Interviewer: The starting design is a nanobody against citrate lyase holo-[acyl-carrier protein] synthase from Negativicutes.

The target sequence is MDTLFSGIEITLQEVLKNKEARAALQRELLAQYKAPIISFTINMPGQVKLSPASRFLHKTGLERLKKSLEAAGLSIHAIQTVENNTGPEAFFSVAAEARLLKKIACQVEDEDEVGRLFDMDVLAMDGVPISRTTLKLPQRKCFICEQVAAVCARSRRHTSAELLAKIKQIIMAVQG

The nanobody sequence is EVQLVESGGGLVQAGGSLRLSCVASGITVSKSFLAWYRQPPGNERDWVATIAEDITDYADSVKGRFTVSRDNAKNTLYLQMNSLEPEDTATYYCWDFFREIWGQGTLVTVSS

Co-folded model of the target and the binder:
């Protein structure tokens, strides 16, 4: 395995525990700031979620999202980051309408090939994610082919090796 | 031939500072995904810091004390190490993630 993607393989038990911790933190932040949340992770294939690649991609996305929110004139109440073997995570509590936040998040995700690796989920005050379909936005595309990302992933259309090779190509292209 | 050559190691008292250099040839530092690693005596290599694009990242044990940077004109990667502790004693290596190439290493010894 390429060292750019090296790290500790996670178990199903760690994934489930992380899902519970994430949900709890999201509820806490909604209650504390009384504002919608952007929950940001990296779409890394395979069982290694924390790697030099995912750290780089996540920091890139953090900077892009922060810049986009500031350019829109929005107030960010808080940014919390969490890092463990299940991958880097960030939570933005933002003083804005959730639908506006979803449009901004989708724009960041759709900006280029790097953005396709971002997963920027927007939770309204009721804790329910806002879908691209609700806003009549195009579905997210697979970063290898022109298929819808969710459909492509479910059908396991690409091998883990193909996915990682493409991600490496995307990261190299960002460098120049 | 791609080469990475570390220098700047030596003996320093706790609380002191050192700057390590990694001179690259055969690659362009500004277009590379580079890191510093260290290998304490009798231990495995541990990640220290990464630089790619204008993004830097650090291991928790060195955050706030170490700074990674580069000089594109000299094609050189740097590690500025401040407030050194005896636990920082190690051979320090630079690493290119894209080429998967190590330098030869430079020894840093921090005395108490």
């Amino acid at each position: 395995m390429d060292t750019l993607f090296s790290g500790i393989e996670i178990t199903l038990q760690e994934v489930l525990k992380n899902k519970e911790a994430r949900a709890a933190l999201q509820r806490e932040l909604l209650a504390q700031y009384k504002a919608p949340i952007i929950s940001f992770t990296i779409n890394m294939p395979g069982q290694v979620k924390l790697s030099p690649a995912s750290r780089f991609l996540h920091k890139t996305g953090l900077e892009r999202l922060k810049k986009s929110l500031e350019a829109a004139g929005l107030s960010i109440h808080a940014i919390q980051t969490v890092e463990n073997n299940t991958g880097p995570e960030a939570f933005f509590s933002v003083a804005a309408e959730a639908r506006l936040l979803k449009k901004i998040a989708c724009q960041v995700e759709d900006e280029d090939e790097v953005g396709r690796l971002f997963d920027m989920d927007v939770l309204a005050m009721d804790g329910v994610p806002i879908s691209r379909t609700t806003l009549k936005l195009p579905q997210r595309k697979c970063f290898i082919c022109e298929q819808v990302a969710a459909v492509c992933a479910r059908s396991r259309r690409h091998t883990s090796a193909e996915l990682l090779a493409k991600i490496k190509q995307i990261i190299m292209a960002v460098q120049g | 031939e791609v080469q990475l050559v570390e220098s700047g190691g030596g003996l320093v008292q706790a609380g002191g500072s050192l700057r390590l250099s990694c001179v690259a040839s055969g690659i362009t530092v500004s277009k590379s995904f580079l890191a510093w690693y260290r290998q304490p005596p009798g231990n495995e290599r541990d990640w220290v810091a990464t630089i790619a694009e204008d993004i830097t990242d650090y291991a928790d044990s060195v955050k706030g004390r170490f700074t990674v940077s580069r000089d594109n004109a000299k094609n050189t990667l740097y590690l500025q190490m401040n407030s050194l502790e005896p636990e920082d004693t190690a051979t320090y290596y630079c690493w290119d993630f894209f080429r998967e190439i190590w330098g030869q290493g430079t020894l840093v010894t921090v005395s108490s």

How does it sit?

Designer: Every structure and binding effect here is predicted, not measured. Numbering is sequential along each chain, not an antibody scheme.

The binder's Phe33, in CDR1, lies against target Leu4, Phe56 and Ile171. CDR2 meets the helical stretch carrying target Arg55, Phe56 and Lys59, while framework Trp47 touches Arg55. CDR3 reaches both ends of the target chain, with Trp95 and Phe97 near the N-terminus and Phe98 near the C-terminus.

Interviewer: Every edit is to the binder. What do Ile55Phe, Asp57Glu and Glu100Gln do together?

Designer: They are expected to hurt badly. Originally, CDR2's Ile55 touches target Phe56 and Lys59, Asp57 forms salt bridges with target Arg55 and Lys59, and CDR3's Glu100 sits near the like-charged target Asp2. The mutant has no reliable pose, and blame cannot be divided.

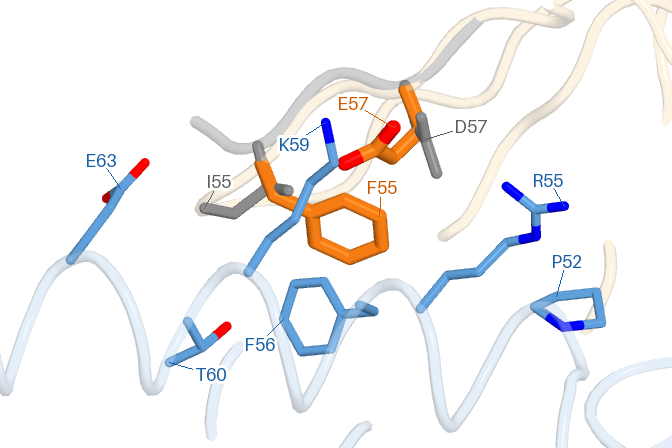
Ile55Phe and Asp57Glu are overlaid on the earlier pose near target Arg55, Phe56 and Lys59, with old side chains gray, new ones orange and target residues blue. In every panel, a dashed line is a polar contact in that particular model; the text follows the consensus of the predictions, so the two can differ.

Interviewer: What about Ser32Gly, in CDR1?

Designer: It is inferior by the score. Either residue only grazes target Gln175, but the binder's Glu53 loses contact with target Phe56. Glycine may loosen the neighboring loops.

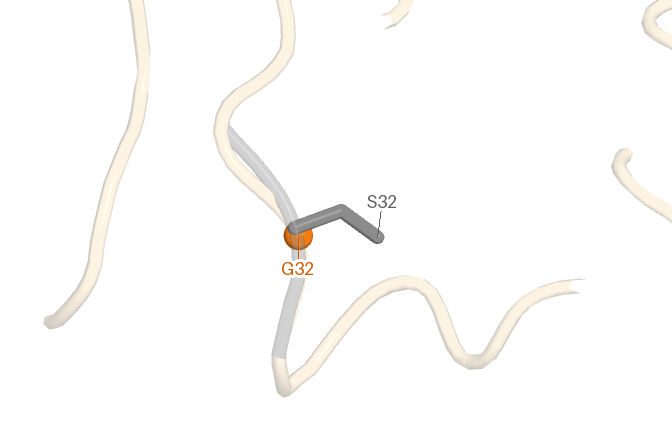
Ser32Gly is shown with no target residue close enough to draw.

Interviewer: And Phe98Ile?

Designer: Expect it to hurt considerably. Phe98 covers target Ile171, Met172 and Gln175, whereas isoleucine leaves the placement uncertain. A shorter, branched side chain probably cannot span that patch.

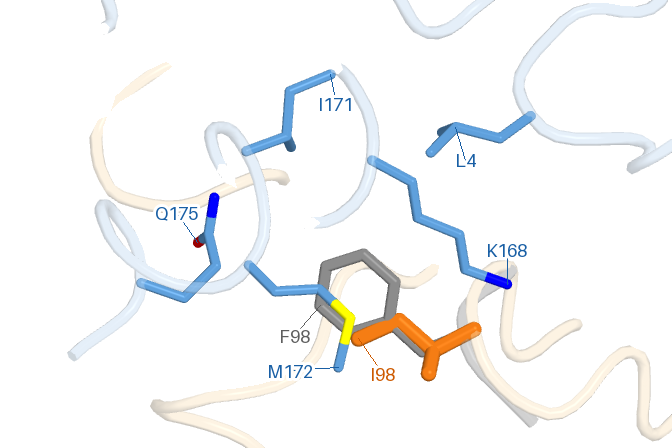
Phe98Ile is overlaid on the earlier pose near target Ile171, Met172 and Gln175.

Interviewer: How does Ile55Leu fare?

Designer: By the score, it is far inferior. Ile55 rests on target Phe56 and Lys59, and with leucine no dependable pose emerges. The two are equally large and hydrophobic, so branching seems to matter.

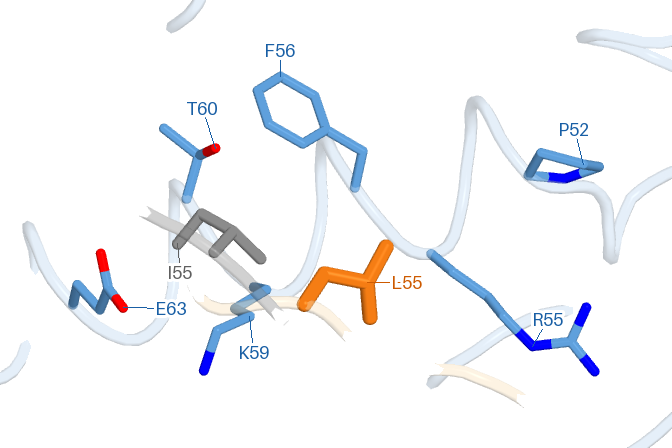
Ile55Leu appears with target Arg55, Phe56, Lys59 and their neighbors.

Interviewer: What happens with Ala52Val, also in CDR2?

Designer: It is expected to hurt. Ala52 sits against target Phe56, perhaps leaving no room for two more methyl groups, though the mutant's pose is too uncertain to confirm that.

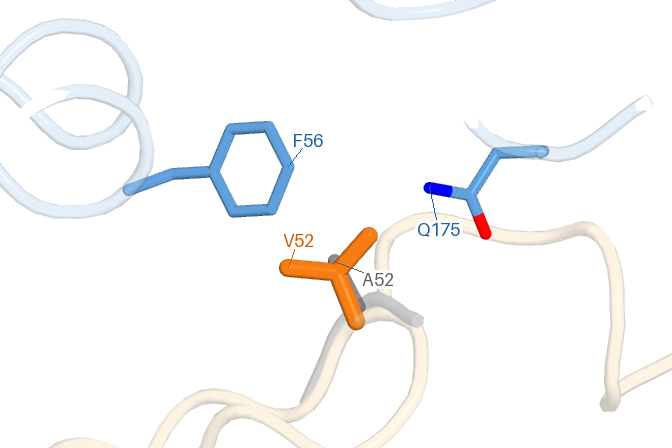
Ala52Val is shown beside target Phe56 and Gln175.

Interviewer: Take Phe33His, Asp57Ser and Phe97Leu together.

Designer: That mutant is markedly inferior by the score, with no trustworthy pose. It makes the ring on target Leu4, Phe56 and Ile171 more polar, removes the charge facing Arg55 and Lys59, and shrinks the group covering Thr3, Leu4 and Pro52. Any of these could be responsible.

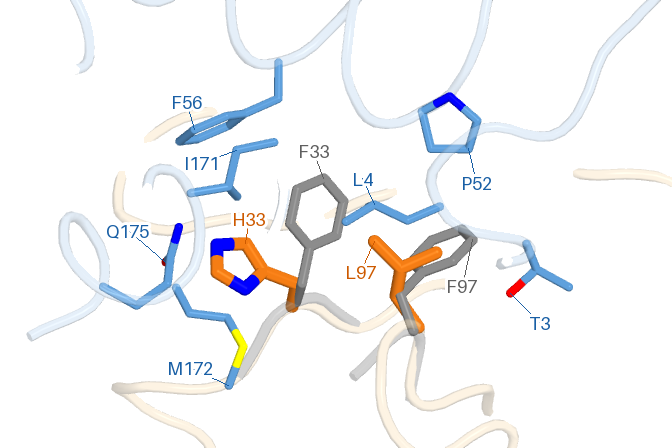
Phe33His and Phe97Leu are overlaid on the earlier pose near target Leu4, Pro52, Phe56 and Ile171.

Interviewer: What does Thr56Gly do in CDR2?

Designer: It is expected to hurt greatly. Thr56 hydrogen-bonds through its backbone to target Lys59. Glycine has the same backbone atoms, yet the docking becomes uncertain, possibly because the loop is more flexible.

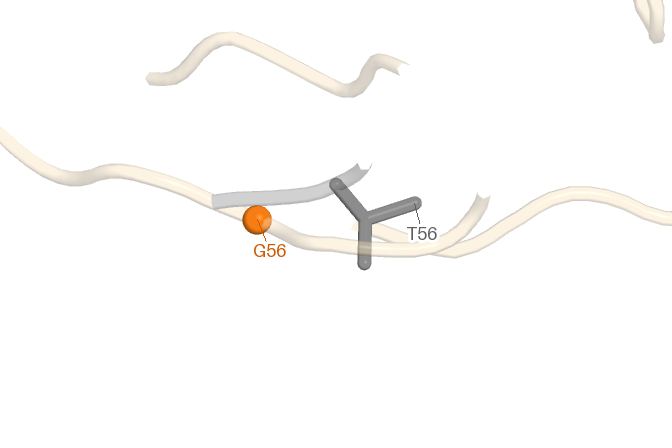
Thr56Gly is shown with no target residue within drawing range.

Interviewer: And Lys31Met with Glu53Val and Asp57Trp?

Designer: The score makes this mutant much inferior, and its position is unresolved. CDR1's Lys31 only brushes target Gln175, but CDR2's Glu53 contacts Phe56, Val174 and Gln175, with a backbone hydrogen bond to the last. Tryptophan also cannot replace Asp57's salt bridges. The individual costs are unknown.

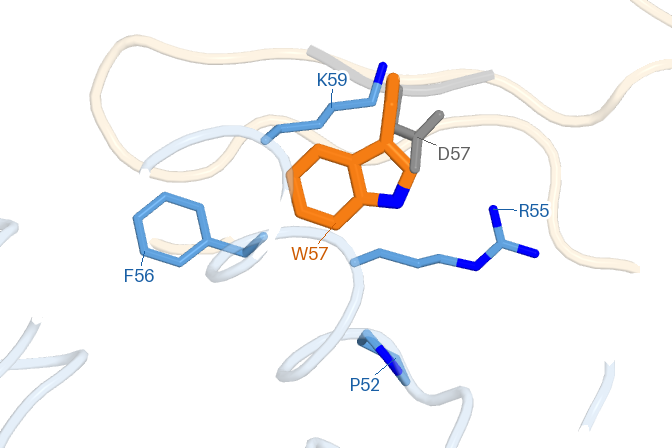
Asp57Trp is overlaid on the earlier pose near target Arg55 and Lys59.

Interviewer: How about Phe98Trp?

Designer: This edit is expected to hurt. Tryptophan keeps phenylalanine's contacts, reaches target Lys168 and hydrogen-bonds to Gln175, while binder Ile55 gains target Thr60. However, binder Glu53 loses its Phe56 contact and its backbone bond to Gln175. The larger ring may gain locally by displacing CDR2.

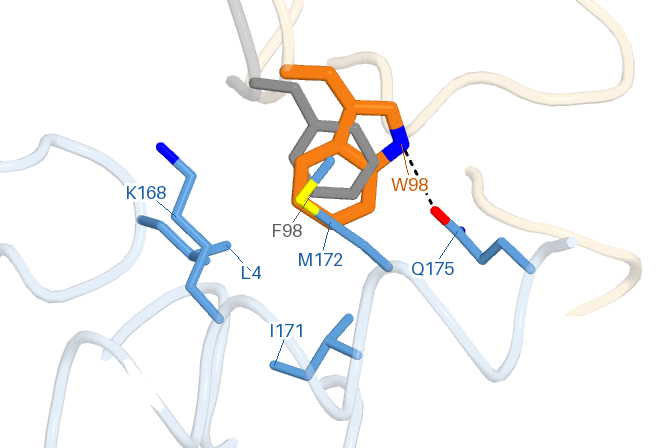
Phe98Trp is shown against target Lys168, Ile171, Met172 and Gln175.

Interviewer: And Phe98Thr?

Designer: It comes out far inferior by the score, without a credible pose. Small, polar threonine presumably leaves target Ile171 and Met172 poorly covered.

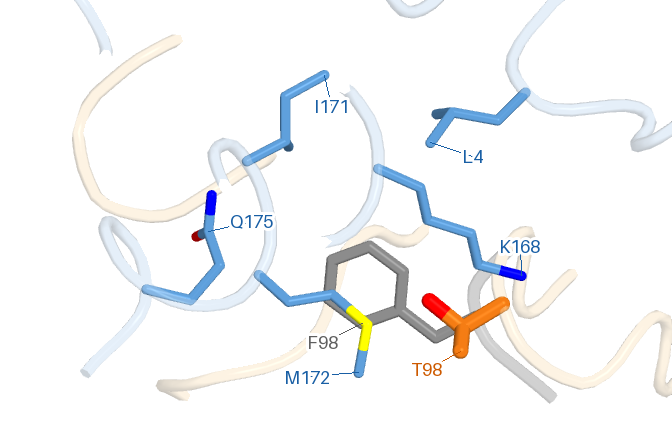
Phe98Thr is overlaid on the earlier pose near target Ile171, Met172 and Gln175.

Interviewer: What of Lys31Asn, Phe97Tyr and Phe98Met combined?

Designer: They are expected to hurt severely, and the model cannot place the binder reliably. Position 31 changes a glancing contact, 97 adds a hydroxyl near the target's N-terminus, and 98 loses its ring. That loss fits the other Phe98 results, but it is not isolated here.

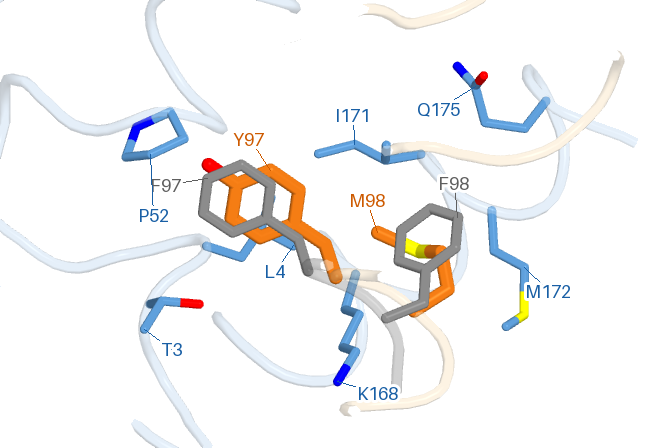
Phe97Tyr and Phe98Met appear with target Thr3, Leu4, Pro52, Ile171 and Met172.

Interviewer: What does Thr56Gln do?

Designer: It is superior by the score and becomes the current lead. The backbone hydrogen bond to target Lys59 gives way to a faint touch, so the contacts don't explain the gain.

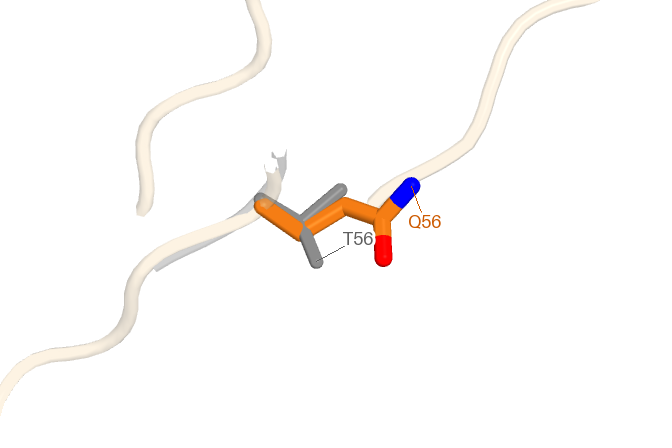
Thr56Gln is shown without any target residue near enough to draw.

Interviewer: On that background, what about Phe97Tyr alone?

Designer: It is expected to help, and the current lead now carries both edits. Tyrosine keeps target Thr3, Leu4 and Pro52 and adds Asp2. Binder Trp95 shifts from Thr3 to Asp2, hydrogen-bonding to its backbone. Binder Phe33 gains Pro52, and Glu100 no longer crowds Asp2, though Ile55 loses a contact with target Glu63. A ring with a polar tip seems to suit this partly polar edge.

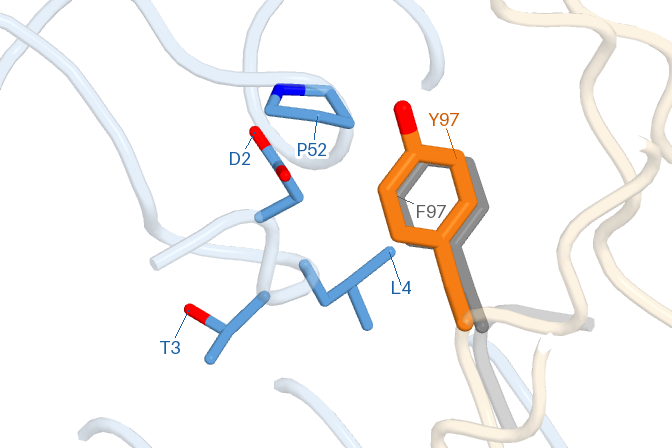
Phe97Tyr is shown against target Asp2, Thr3, Leu4 and Pro52.

Interviewer: And Asp54Thr, in CDR2?

Designer: Against the current lead, it is far inferior by the score. Aspartate has no steady target contact, and threonine just skims target Glu63. Elsewhere, binder Glu53 loses side contacts with Phe56 and Gln175, Phe33 loses Pro52, and Glu100 approaches Asp2 again, although Trp95 gains a hydrogen bond to Thr3. The effect looks indirect, perhaps through loop shape.

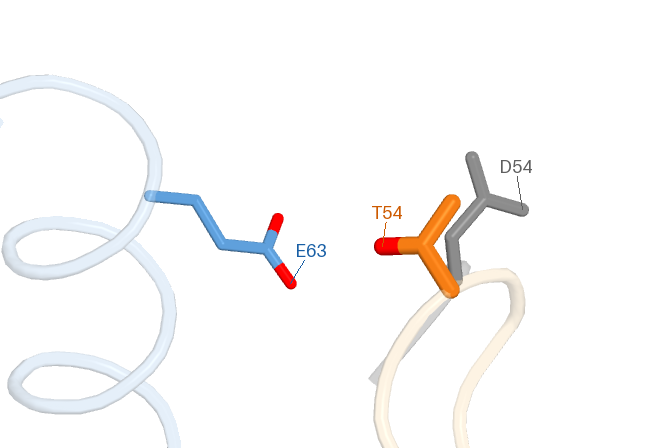
Asp54Thr is shown near target Glu63.

Interviewer: What if Ser32Gly, Glu53Asp and Asp54Thr come together?

Designer: The combination is expected to help, and all three join the current lead. Gly32 and Thr54 touch the target only lightly. The shorter Asp53 keeps target Phe56, Gln175 and the backbone bond to Gln175, but gives up Val174 and a hydrogen bond to Gly176. Binder Ile55 gains Thr60, Trp95 returns to Thr3, Tyr97 leaves Asp2, and Glu100 moves close to that charge.

Two of these edits are unfavorable singly in earlier backgrounds, so the three may fit as a set. Glu53Asp never appears alone and cannot take the credit.

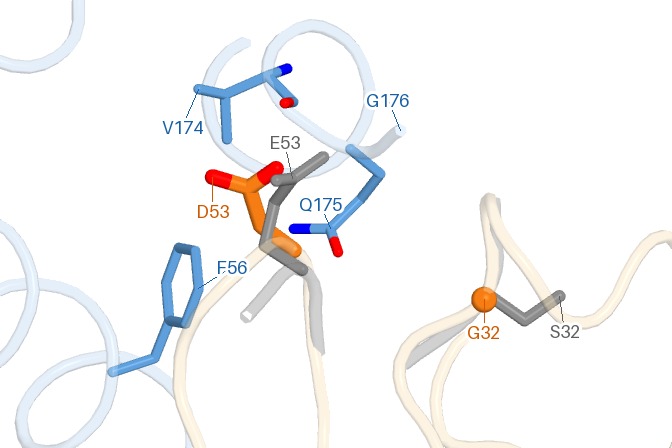
Glu53Asp and Ser32Gly appear with target Phe56, Val174, Gln175 and Gly176.

Interviewer: How do Lys31Asn, Ile55Trp and Asp57Glu fare?

Designer: They are expected to hurt substantially. Asn31 sits closer against target Gln175 and Gly176, and binder Gly32 gains a backbone bond to Gln175. But Trp55 trades target Thr60 and Glu63 for Arg55, Glu57 keeps the Arg55 salt bridge while losing Lys59, and binder Trp47 loses Arg55. The bulkier CDR2 pair may disrupt the fit along the helix, though no edit is isolated.

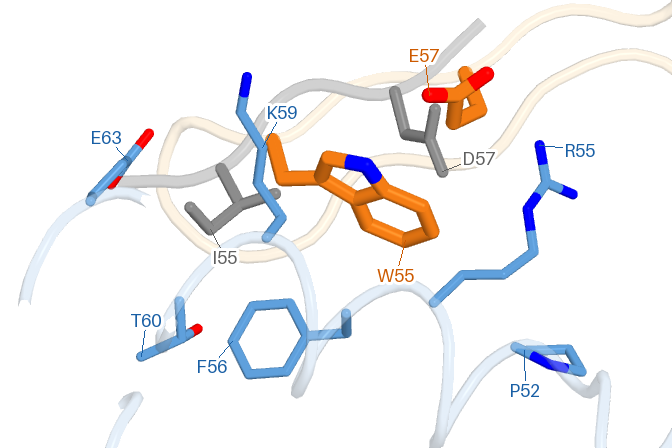
Ile55Trp and Asp57Glu are shown with target Arg55, Phe56, Lys59, Thr60 and Glu63.

Interviewer: Which design is best overall?

Designer: The one carrying Ser32Gly, Glu53Asp, Asp54Thr, Thr56Gln and Phe97Tyr. It is far superior to the start by the score, with a confidently predicted interface.

Its sequence is EVQLVESGGGLVQAGGSLRLSCVASGITVSKGFLAWYRQPPGNERDWVATIADTIQDYADSVKGRFTVSRDNAKNTLYLQMNSLEPEDTATYYCWDYFREIWGQGTLVTVSS

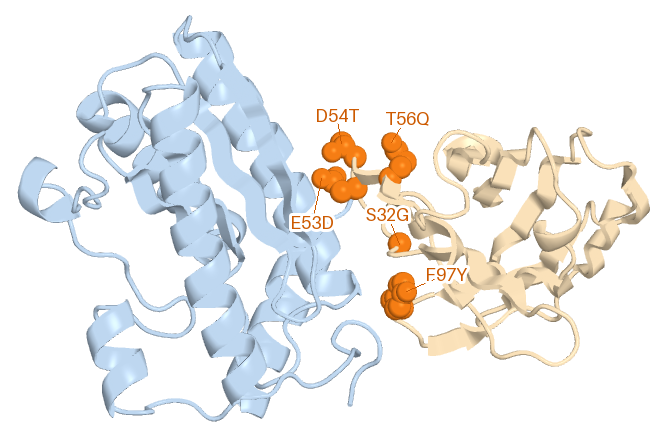
The final complex shows the target in pale blue, the binder in pale orange and the side chains differing from the start as orange spheres.

Interviewer: What does this target want from a binder?

Designer: The predictions favor a closely fitted hydrophobic center. Binder Phe33, a small Ala52 and a beta-branched Ile55 surround target Phe56. Phe98 covers target Ile171 and Met172, and Tyr97 suits Thr3, Leu4 and Pro52.

Around that center, they favor Asp53 holding target Gln175 through its backbone, alongside Gly32 and Thr54, and glutamine at 56. Asp57 bridges target Arg55 and Lys59, and every mutant replacing it fares poorly, though always with other edits.

They disfavor more bulk at 52, reshaped side chains at 55, glycine at 56, smaller or larger residues at 98, and Ser32Gly or Asp54Thr alone.